Designing an antibody against a DUF1801 protein

The target, a DUF1801 domain-containing protein from Methanococcoides (possibly one domain of it): MEDEKQNIFNGLRFILSSYVPPLSVKIDESRRYDIYGTKPVQIGRTKKKDMFFAFIIIQKYHVGFYFSPIYTHKDRFDDATEELLHLLKGKSCFHIKRFNAAVFEDIRQLMDKGIKIYEEEGWV

The starting antibody Fv: VH: QVQLVQSGAEVKKPGASVKVSCKASGYTFILYEDSWVRQAPGQGLEWMGVILPGFKARYAQKLQGRVTMTTDTSTSTAYMELRSLRSDDTAVYYCARLDPSGKVVWGQGTTVTVSS VL: DIQMTQSPSSLSASVGDRVTITCRASEDIYSVLSWYQQKPGKAPKLLIYAASKLQTGVPSRFSGSGSGTDFTLTISSLQPEDFATYYCQQLYSYRTFGQGTKLEIK

Structure prediction before any mutation:
């Protein structure tokens, strides 16, 4: 269980790090990895230095993959499969319990679409 | 602690290829990233690429097309192959294992000399 | 690309001295910075990660501080085995090493 969660985390971190650049890393630790956009953002009256993109974290029963684009641009993900949506808990967190090549490929495709969305918005 | 043991020094001619191995001591169920870094004589460190077993390697743009990194999990060995060697590829080549805890273990280095 | 500039380029000190080496990033890298020690003919050795966290097995006389663009490696009481070249490395965007600081013992 702990070895498998560490391998899931290591695989996800390896995937996420392939998008740096254009994304940037704010936290890079054994059990947590956070990546962000690189350009200033204004949402309504709120100004932000950069926009959160994703993070991964080892939790008690799973590895969490928090993925901002599926929340900010929900309609862009209407083509998600039932299998992928089964992992999604709440608005933006996927719970990953098994080291699985198909899940990693699904995550890569989410990352590809997410990065394109952030480019269109000018957030990277 | 894990030790990384690299293959021995190589002398090559321009246009040849070199394949450096990096064997990790012990057995583990944890998959670790292995990076490759080189250092030309009297120069600083230059990152070459990174691989995680079961995933596609990533390479420095300067080396894209000339380098291949692979792993063999049954022998706990990572490999780096550099093709179409040039004299400016003369360097010490290191493997480094990136542990999720932030720990980095380095191999002892492999000297590759490229000369006519 | 993020440039990492170390200061000084070289430095001489006596055993027992407090030594400070600095590293400046060309843009905010938060705390995503490591410090390495490299002795002649040897592989680099990780000292500090995440700007301030001491790697297991590294003597407590080594410490790191800073965030944002300015970072410091401190050796509180220099020992004969500490003369080496020291490198910082940012991992915020790609992986860039500083040019190195050579520490010599008087």
């Amino acid at each position: 269980m702990e070895d498998e969660k560490q391998n899931i985390f290591n695989g996800l971190r390896f995937i996420l790090s392939s998008y740096v650049p254009p994304l940037s890393v704010k936290i890079d630790e054994s059990r947590r990895y956070d990546i962000y956009g690189t350009k200033p953002v204004q949402i309504g009256r709120t100004k932000k230095k950069d926009m959160f993109f994703a993070f991964i974290i080892i939790q008690k029963y799973h590895v969490g993959f928090y993925f901002s684009p599926i929340y900010t641009h929900k309609d862009r993900f209407d083509d998600a499969t039932e299998e992928l949506l089964h992992l999604l808990k709440g608005k933006s967190c996927f719970h990953i319990k098994r080291f699985n090549a198909a899940v990693f490929e699904d995550i890569r495709q989410l990352m590809d679409k997410g990065i394109k969305i952030y480019e269109e918005e000018g957030w990277v | 602690q894990v030790q990384l043991v690299q293959s021995g020094a190589e002398v090559k001619k321009p246009g040849a290829s070199v394949k450096v191995s990096c064997k990790a001591s012990g057995y583990t169920f944890i998959l670790y990233e292995d990076s490759w870094v080189r250092q030309a004589p009297g120069q600083g460190l230059e990152w070459m690429g990174v691989i995680l077993p079961g995933f596609k390697a990533r390479y420095a743009q300067k080396l894209q097309g000339r380098v291949t990194m692979t792993t063999d999990t049954s022998t706990s060995t990572a490999y780096m192959e550099l093709r179409s060697l040039r004299s400016d590829d003369t360097a010490v080549y290191y493997c480094a294992r990136l542990d999720p805890s932030g720990k980095v273990v380095w191999g002892q280095g492999t000297t590759v000399t490229v000369s006519s | 690309d993020i440039q990492m500039t170390q200061s000084p380029s070289s430095l001489s000190a006596s055993v027992g001295d407090r030594v400070t080496i600095t590293c400046r990033a060309s843009e905010d890298i938060y705390s995503v910075l490591s410090w390495y020690q490299q002795k002649p003919g040897k592989a680099p050795k990780l000292l500090i990660y995440a700007a301030s966290k001491l790697q297991t097995g590294v003597p407590s006389r080594f410490s790191g501080s800073g965030s944002g663009t300015d970072f410091t490696l401190t050796i509180s009481s220099l020992q004969p085995e500490d003369f080496a070249t020291y490198y910082c490395q940012q991992l915020y965007s790609y992986r860039t090493f500083g040019q190195g600081t050579k520490l010599e013992i008087k």

Numbering runs sequentially along each chain. Antibody residues are marked VH or VL, and unmarked residues belong to the target. Every structure and outcome here is computed, and none has been checked by experiment.

The site spans a helix bearing Phe14, Ser17 and Ser18, a loop through Pro21, and a strand from Ser24 onward. Initially, VH gathers CDR-H1 and CDR-H2 around Phe14, touches Asn7 and Asn10, and forms a salt bridge with Arg13. VL covers Pro21 and the strand, with salt bridges to Glu29 and Lys49. Each variant is built on, and compared with, the best design so far, called the reference.

1. What does VH L52F, an aromatic ring in place of a leucine in CDR-H2, do? Result: The variant is predicted to bind much worse. VH Leu52 packs against Phe14, and the ring extends that packing to Ser17 and Ser18. However, VH Phe55 loses Gly11 and VH Arg58 stops packing on Ser17, so the added bulk may disturb its neighbours in this pose. The starting design remains the reference.

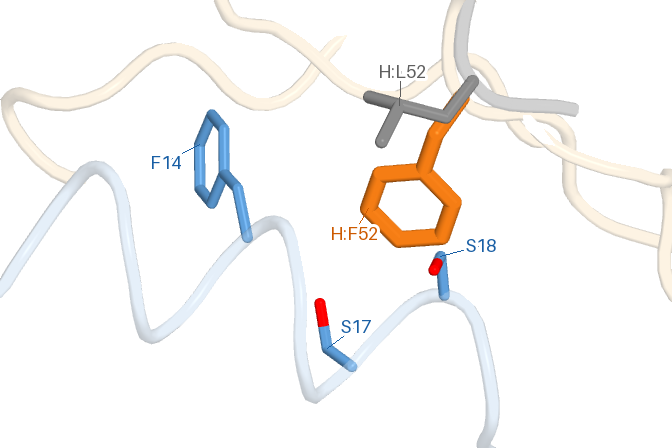
VH L52F beside Phe14, Ser17 and Ser18, with the old binder laid onto the new pose; close-ups show old side chains gray, new ones orange and target residues blue. In every panel, a dashed line is a polar contact in that particular model; the description keeps to bonds found in a majority of the models.

2. How does VH E33T + VL S93T, placing threonines in CDR-H1 and CDR-L3, fare? Result: The pair is computed to be favorable and becomes the reference. VH Thr33 gives up the Arg13 salt bridge but still meets Phe14. VL Ser93 only grazed Val20 and Pro21, whereas VL Thr93 hydrogen-bonds to the Leu23 backbone and packs against Ser24. The pose shifts, shedding contacts at Asp3, Gln6 and Asn7, while VH Leu31 reaches Phe14 and the VH Gly54 backbone bonds to Arg108. Neither substitution can take sole credit.

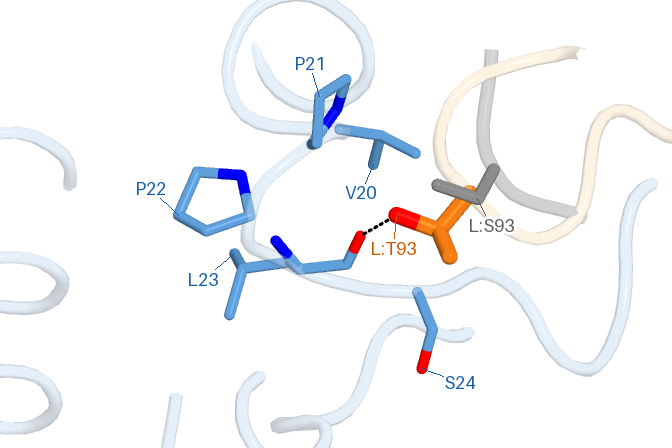
VL S93T beside the target stretch from Val20 to Ser24.

3. What follows from VH L52F + P53T + V104L, spread over CDR-H2 and CDR-H3? Result: This variant is predicted to bind better, and all three substitutions carry forward. VH Phe52 adds Ser17 to the leucine's contacts with Phe14 and Ser18. VH Thr53 brushes Phe14, where proline had no steady contact, and VH 104 stays clear of the target. VH Phe55 also gains Phe14, and VL Tyr94 gains Pro22. The contrast with variant 1 suggests that the ring's effect depends on the pose or its neighbours.

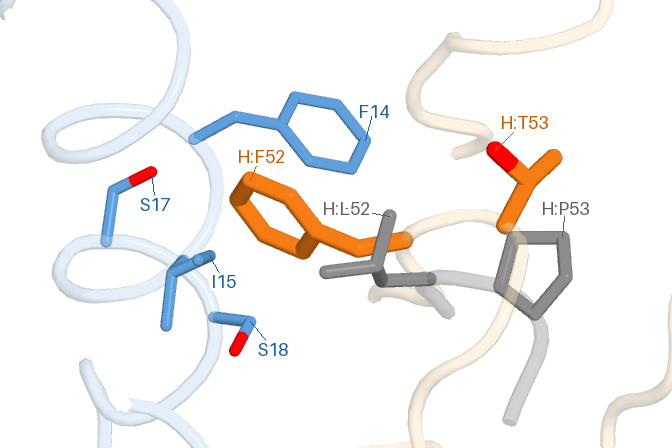
VH L52F + P53T with Phe14, Ile15, Ser17 and Ser18.

4. What about exchanging three aromatic residues through VH F55L + VL Y30T + VL Y94W? Result: The combination is computed to be strongly unfavorable. VH Leu55 keeps Phe14, Ser18 and Arg108 but misses Ile15 and Tyr19, and VH Gly54 loses its bond to Arg108. VL Thr30, much shorter than tyrosine, gives up both the hydrogen bond and the packing with Lys26. VL Trp94 still covers Pro21 and Pro22. Any of the three could contribute.

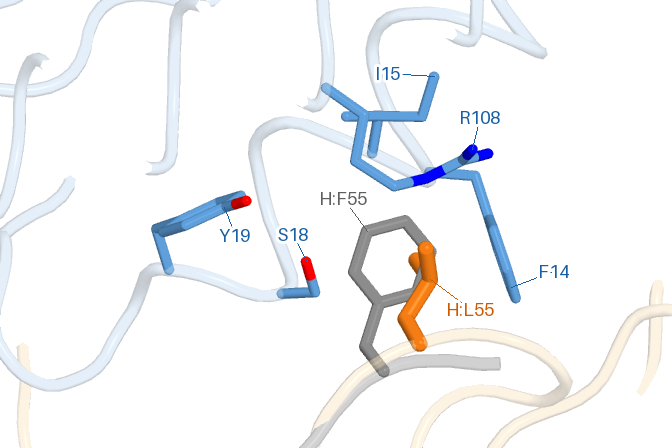
VH F55L among Phe14, Ile15, Ser18, Tyr19 and Arg108.

5. How does the interface respond to VL Y94S in CDR-L3? Result: Predicted binding is much worse. VL Tyr94 lies against Pro21 and Pro22, while serine makes no lasting contact, and the framework residue VH Trp47 also leaves Pro21. New hydrogen bonds to Asn10 and the Val20 backbone do not compensate. Aromatic faces stack well on proline rings, which probably explains this tyrosine's value.

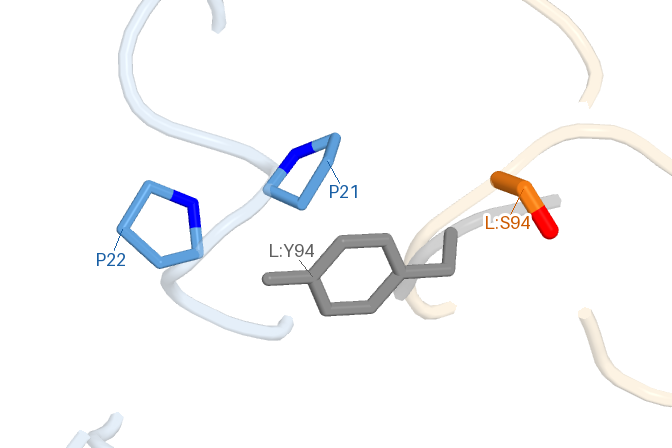
VL Y94S opposite Pro21 and Pro22.

6. What comes of VH L31W + VL Y30D, in the first CDR of each chain? Result: The pair is predicted to bind far worse, and no reliable pose emerges. In the reference, VH Leu31 rests on Phe14, and VL Tyr30 packs and hydrogen-bonds with Lys26. Tryptophan may be too bulky, or aspartate too short to replace the ring despite its complementary charge, but there are no dependable new contacts to settle this.

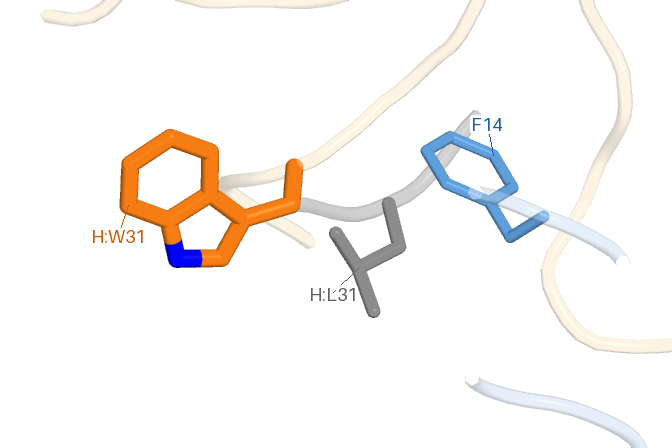
VH L31W near Phe14, with the variant laid onto the earlier design's pose.

7. What is the effect of VL Y92L, an aliphatic side chain in CDR-L3? Result: It is computed to be highly unfavorable. Leucine preserves the packing on Ser24 and Val25 and the backbone-to-backbone hydrogen bond with Val25. It cannot make the tyrosine's hydrogen bond to Ser24. That bond, perhaps together with the flat ring, appears to matter at this strand.

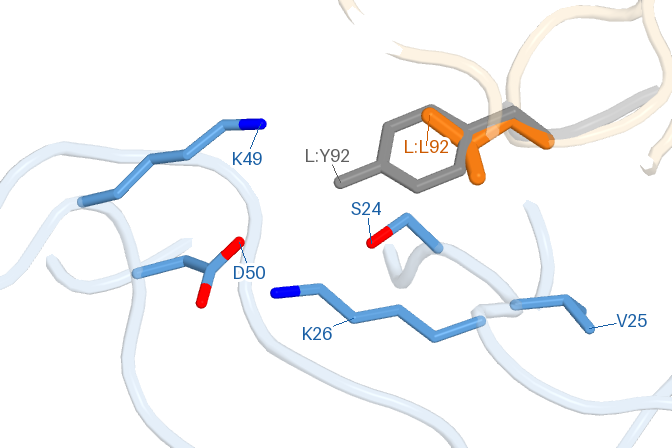
VL Y92L with Ser24, Val25, Lys26, Lys49 and Asp50.

8. Where does VH T53L + F55W, enlarging two CDR-H2 side chains, lead? Result: The variant is predicted to bind much worse. VH Leu53 loses the threonine's light touch on Phe14. VH Trp55 retains Ile15 and Arg108 but leaves Phe14, Ser18 and Tyr19, and the bond from VH Gly54 to Arg108 disappears. Although VH Lys56 gains a salt bridge with Asp112, the bulkier loop seems to sit less well on the helix.

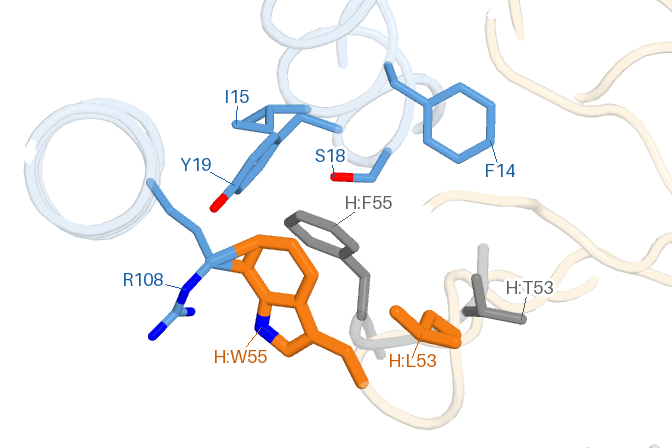
VH T53L + F55W with Phe14, Ile15, Ser18, Tyr19 and Arg108.

9. How does a polar amide perform in VL Y92Q? Result: The substitution is computed to be unfavorable, though less severely than leucine. Glutamine keeps the same packing and backbone pairing, loses the Ser24 hydrogen bond and adds one to the Val25 backbone. That new bond may recover part of the loss, but tyrosine stays in the reference.

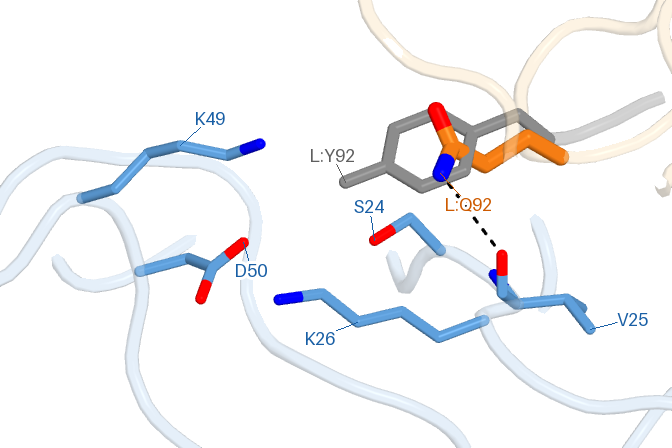
VL Y92Q beside Ser24, Val25, Lys26, Lys49 and Asp50.

10. What happens with VH F55Y + R58L, both in CDR-H2? Result: Predicted binding becomes far worse. VH Tyr55 hydrogen-bonds to Tyr19 but comes away from Phe14 and Ile15. VH Arg58 had bonded to the Ser18 and Pro21 backbones while lying along Tyr19, Pro21 and Pro22; leucine has no side-chain donor and only packs on Ser18. VH Trp47 and VL Tyr94 lose proline contacts too. Both substitutions plausibly carry a cost.

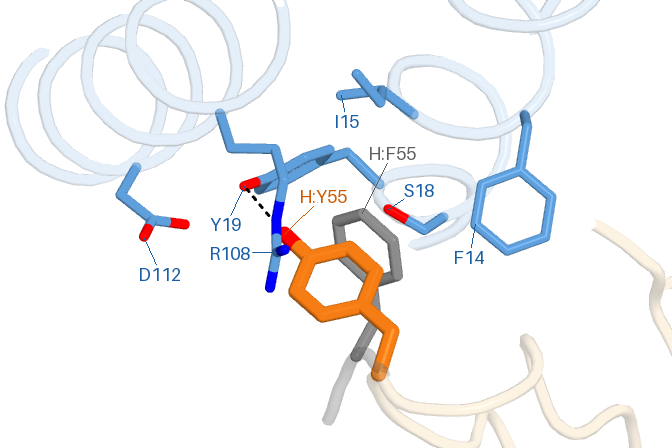
VH F55Y with Phe14, Ile15, Ser18, Tyr19, Arg108 and Asp112.

11. And VH F55Y + VL Y30P, which includes a proline in CDR-L1? Result: This pairing is also computed to be strongly unfavorable. VH Tyr55 again trades packing on Phe14 and Ile15 for a bond to Tyr19, suggesting that its hydroxyl draws the ring off the hydrophobic patch. VH Gly54 lets go of Arg108. VL Pro30 packs against Lys26 but cannot hydrogen-bond to it, so the cause may lie in either chain.

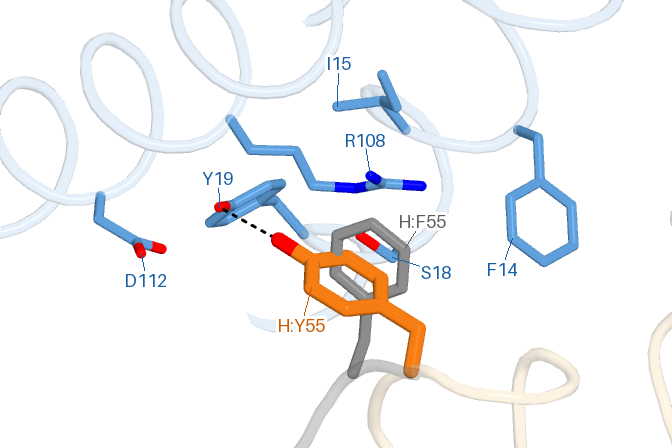
VH F55Y amid Phe14, Ile15, Ser18, Tyr19, Arg108 and Asp112.

12. What does VH R58E + VL D28Q + VL L91N, altering charge and polarity, produce? Result: The variant is predicted to bind far worse, with no trustworthy pose. In the reference, VL Asp28 and VL Leu91 merely skim Lys49 and Val20, respectively. VH Arg58 is the likelier cause, since glutamate cannot donate hydrogen bonds to the Ser18 and Pro21 carbonyls, but this variant does not isolate it.

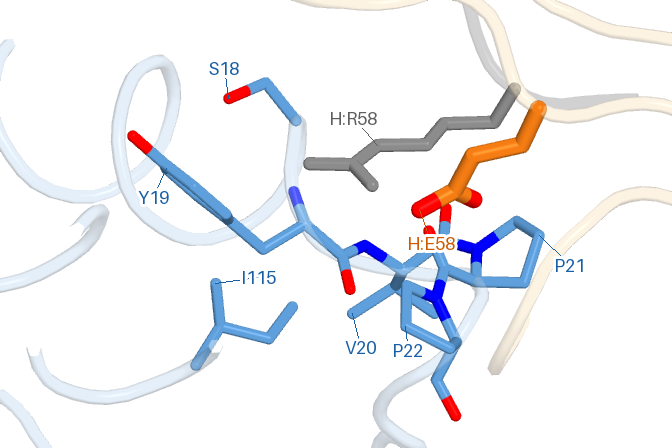
VH R58E near Ser18 through Pro22 and Ile115, with the variant laid onto the earlier design's pose.

13. What does VH F52N, a small amide in place of a ring, change? Result: It is computed to be favorable and becomes the reference. VH Asn52 keeps the packing on Phe14 and Ser18 and adds hydrogen bonds to Ser17 and the Phe14 backbone, although VH Phe55 loses Tyr19. This side of the helix offers polar groups that neither leucine nor phenylalanine can satisfy, a likely reason for the gain.

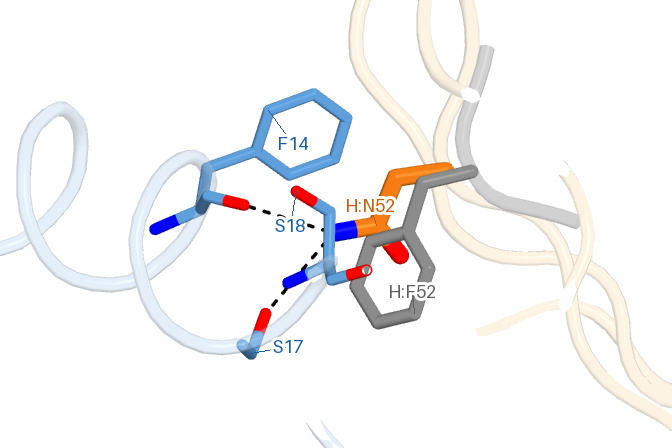
VH F52N with Phe14, Ser17 and Ser18.

14. How do two smaller hydrophobic residues, VH L31V + F55L, compare? Result: Predicted binding is essentially unchanged, and the reference stays. VH Val31 still packs on Phe14. VH Leu55 holds Phe14, Ser18 and Arg108, while the Ile15 contact and the VH Gly54 bond to Arg108 are lost. Leucine is therefore tolerable here, hinting that the VL substitutions hurt variant 4, though that background differed.

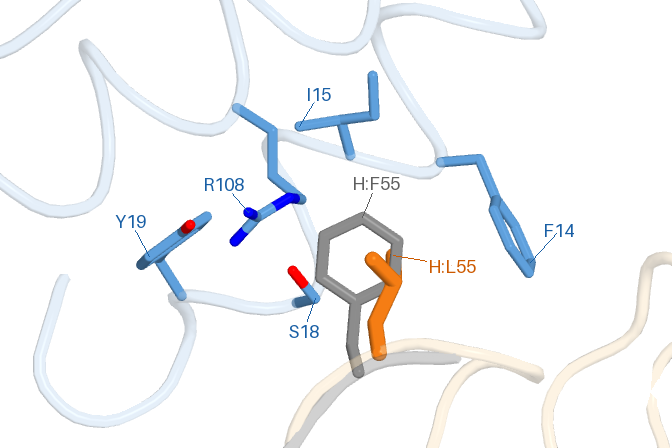
VH F55L with Phe14, Ile15, Ser18, Tyr19 and Arg108.

15. What results from VH T33S + G54L + F55Y, across CDR-H1 and CDR-H2? Result: The set is computed to be highly unfavorable. VH Ser33 loses a faint contact with Phe14. VH Leu54 gives up the glycine's Arg108 bond and packs on Phe14 and Ile15, while VH Tyr55 has no steady contact left. VH Asn52 also loses its hydrogen bonds. A side chain at VH 54 may take its neighbour's place and reshape the loop.

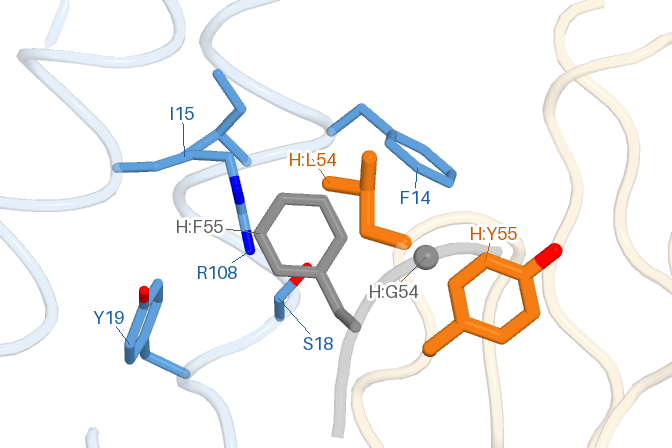
VH G54L + F55Y with Phe14, Ile15, Ser18, Tyr19 and Arg108.

16. How does VH T33I + T53V + R58L, making three positions hydrophobic, turn out? Result: It is predicted to bind much worse, and its pose is uncertain. Both threonines only brush Phe14 in the reference, whereas VH Arg58 bonds to the Ser18 and Pro21 backbones and packs on both prolines. Losing the arginine is a plausible cause, consistent with variants 10 and 12, although it is never replaced alone.

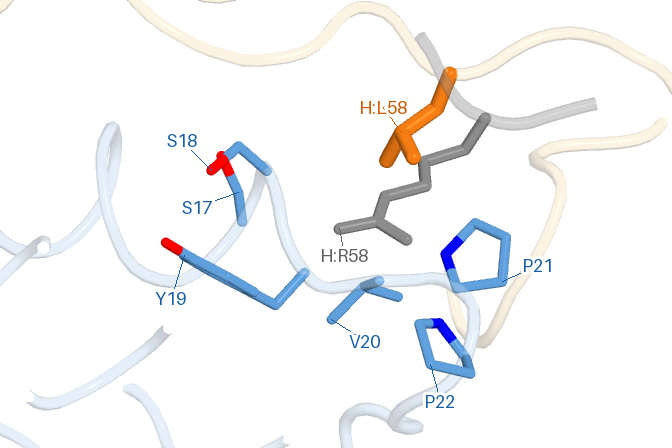
VH R58L beside the target stretch from Ser17 to Pro22.

The best design overall is variant 13, which carries VH E33T + L52N + P53T + V104L and VL S93T. It is predicted to bind far better than the start, with a confidently modelled interface.

Its sequence: VH: QVQLVQSGAEVKKPGASVKVSCKASGYTFILYTDSWVRQAPGQGLEWMGVINTGFKARYAQKLQGRVTMTTDTSTSTAYMELRSLRSDDTAVYYCARLDPSGKLVWGQGTTVTVSS VL: DIQMTQSPSSLSASVGDRVTITCRASEDIYSVLSWYQQKPGKAPKLLIYAASKLQTGVPSRFSGSGSGTDFTLTISSLQPEDFATYYCQQLYTYRTFGQGTKLEIK

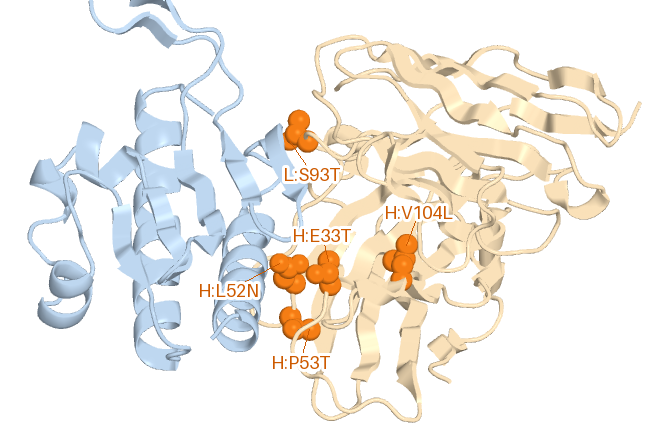
The final complex, with the target pale blue, the binder pale orange and side chains that differ from the start as orange spheres.

On the helix, the predictions favor hydrophobic packing around Phe14, with leucine or valine at VH 31 and phenylalanine or leucine at VH 55. Beside them, they favor asparagine at VH 52 to bond with Ser17 and the Phe14 backbone, and glycine at VH 54 facing Arg108. At the proline loop, they favor VH Arg58 as a donor to backbone carbonyls, with the rings of VH Trp47 on Pro21 and VL Tyr94 on both prolines. Along the strand, they favor VL Tyr92 bonding to Ser24 and Val25, VL Thr93 bonding to the Leu23 backbone, VL Val32 packing on Val25 and Lys26, and VL Tyr30 reaching Lys26 and Lys49.

The clearest predicted penalties come from removing the tyrosine at VL 92 or shrinking VL 94 to serine. With less certainty, since these changes come only in combinations, the predictions also argue against replacing VH Arg58, VH Gly54 or VL Tyr30, and against tryptophan at VH 31 or tyrosine or tryptophan at VH 55. A new salt bridge to Asp112 or hydrogen bond to Val20 does not offset such losses in any variant modelled.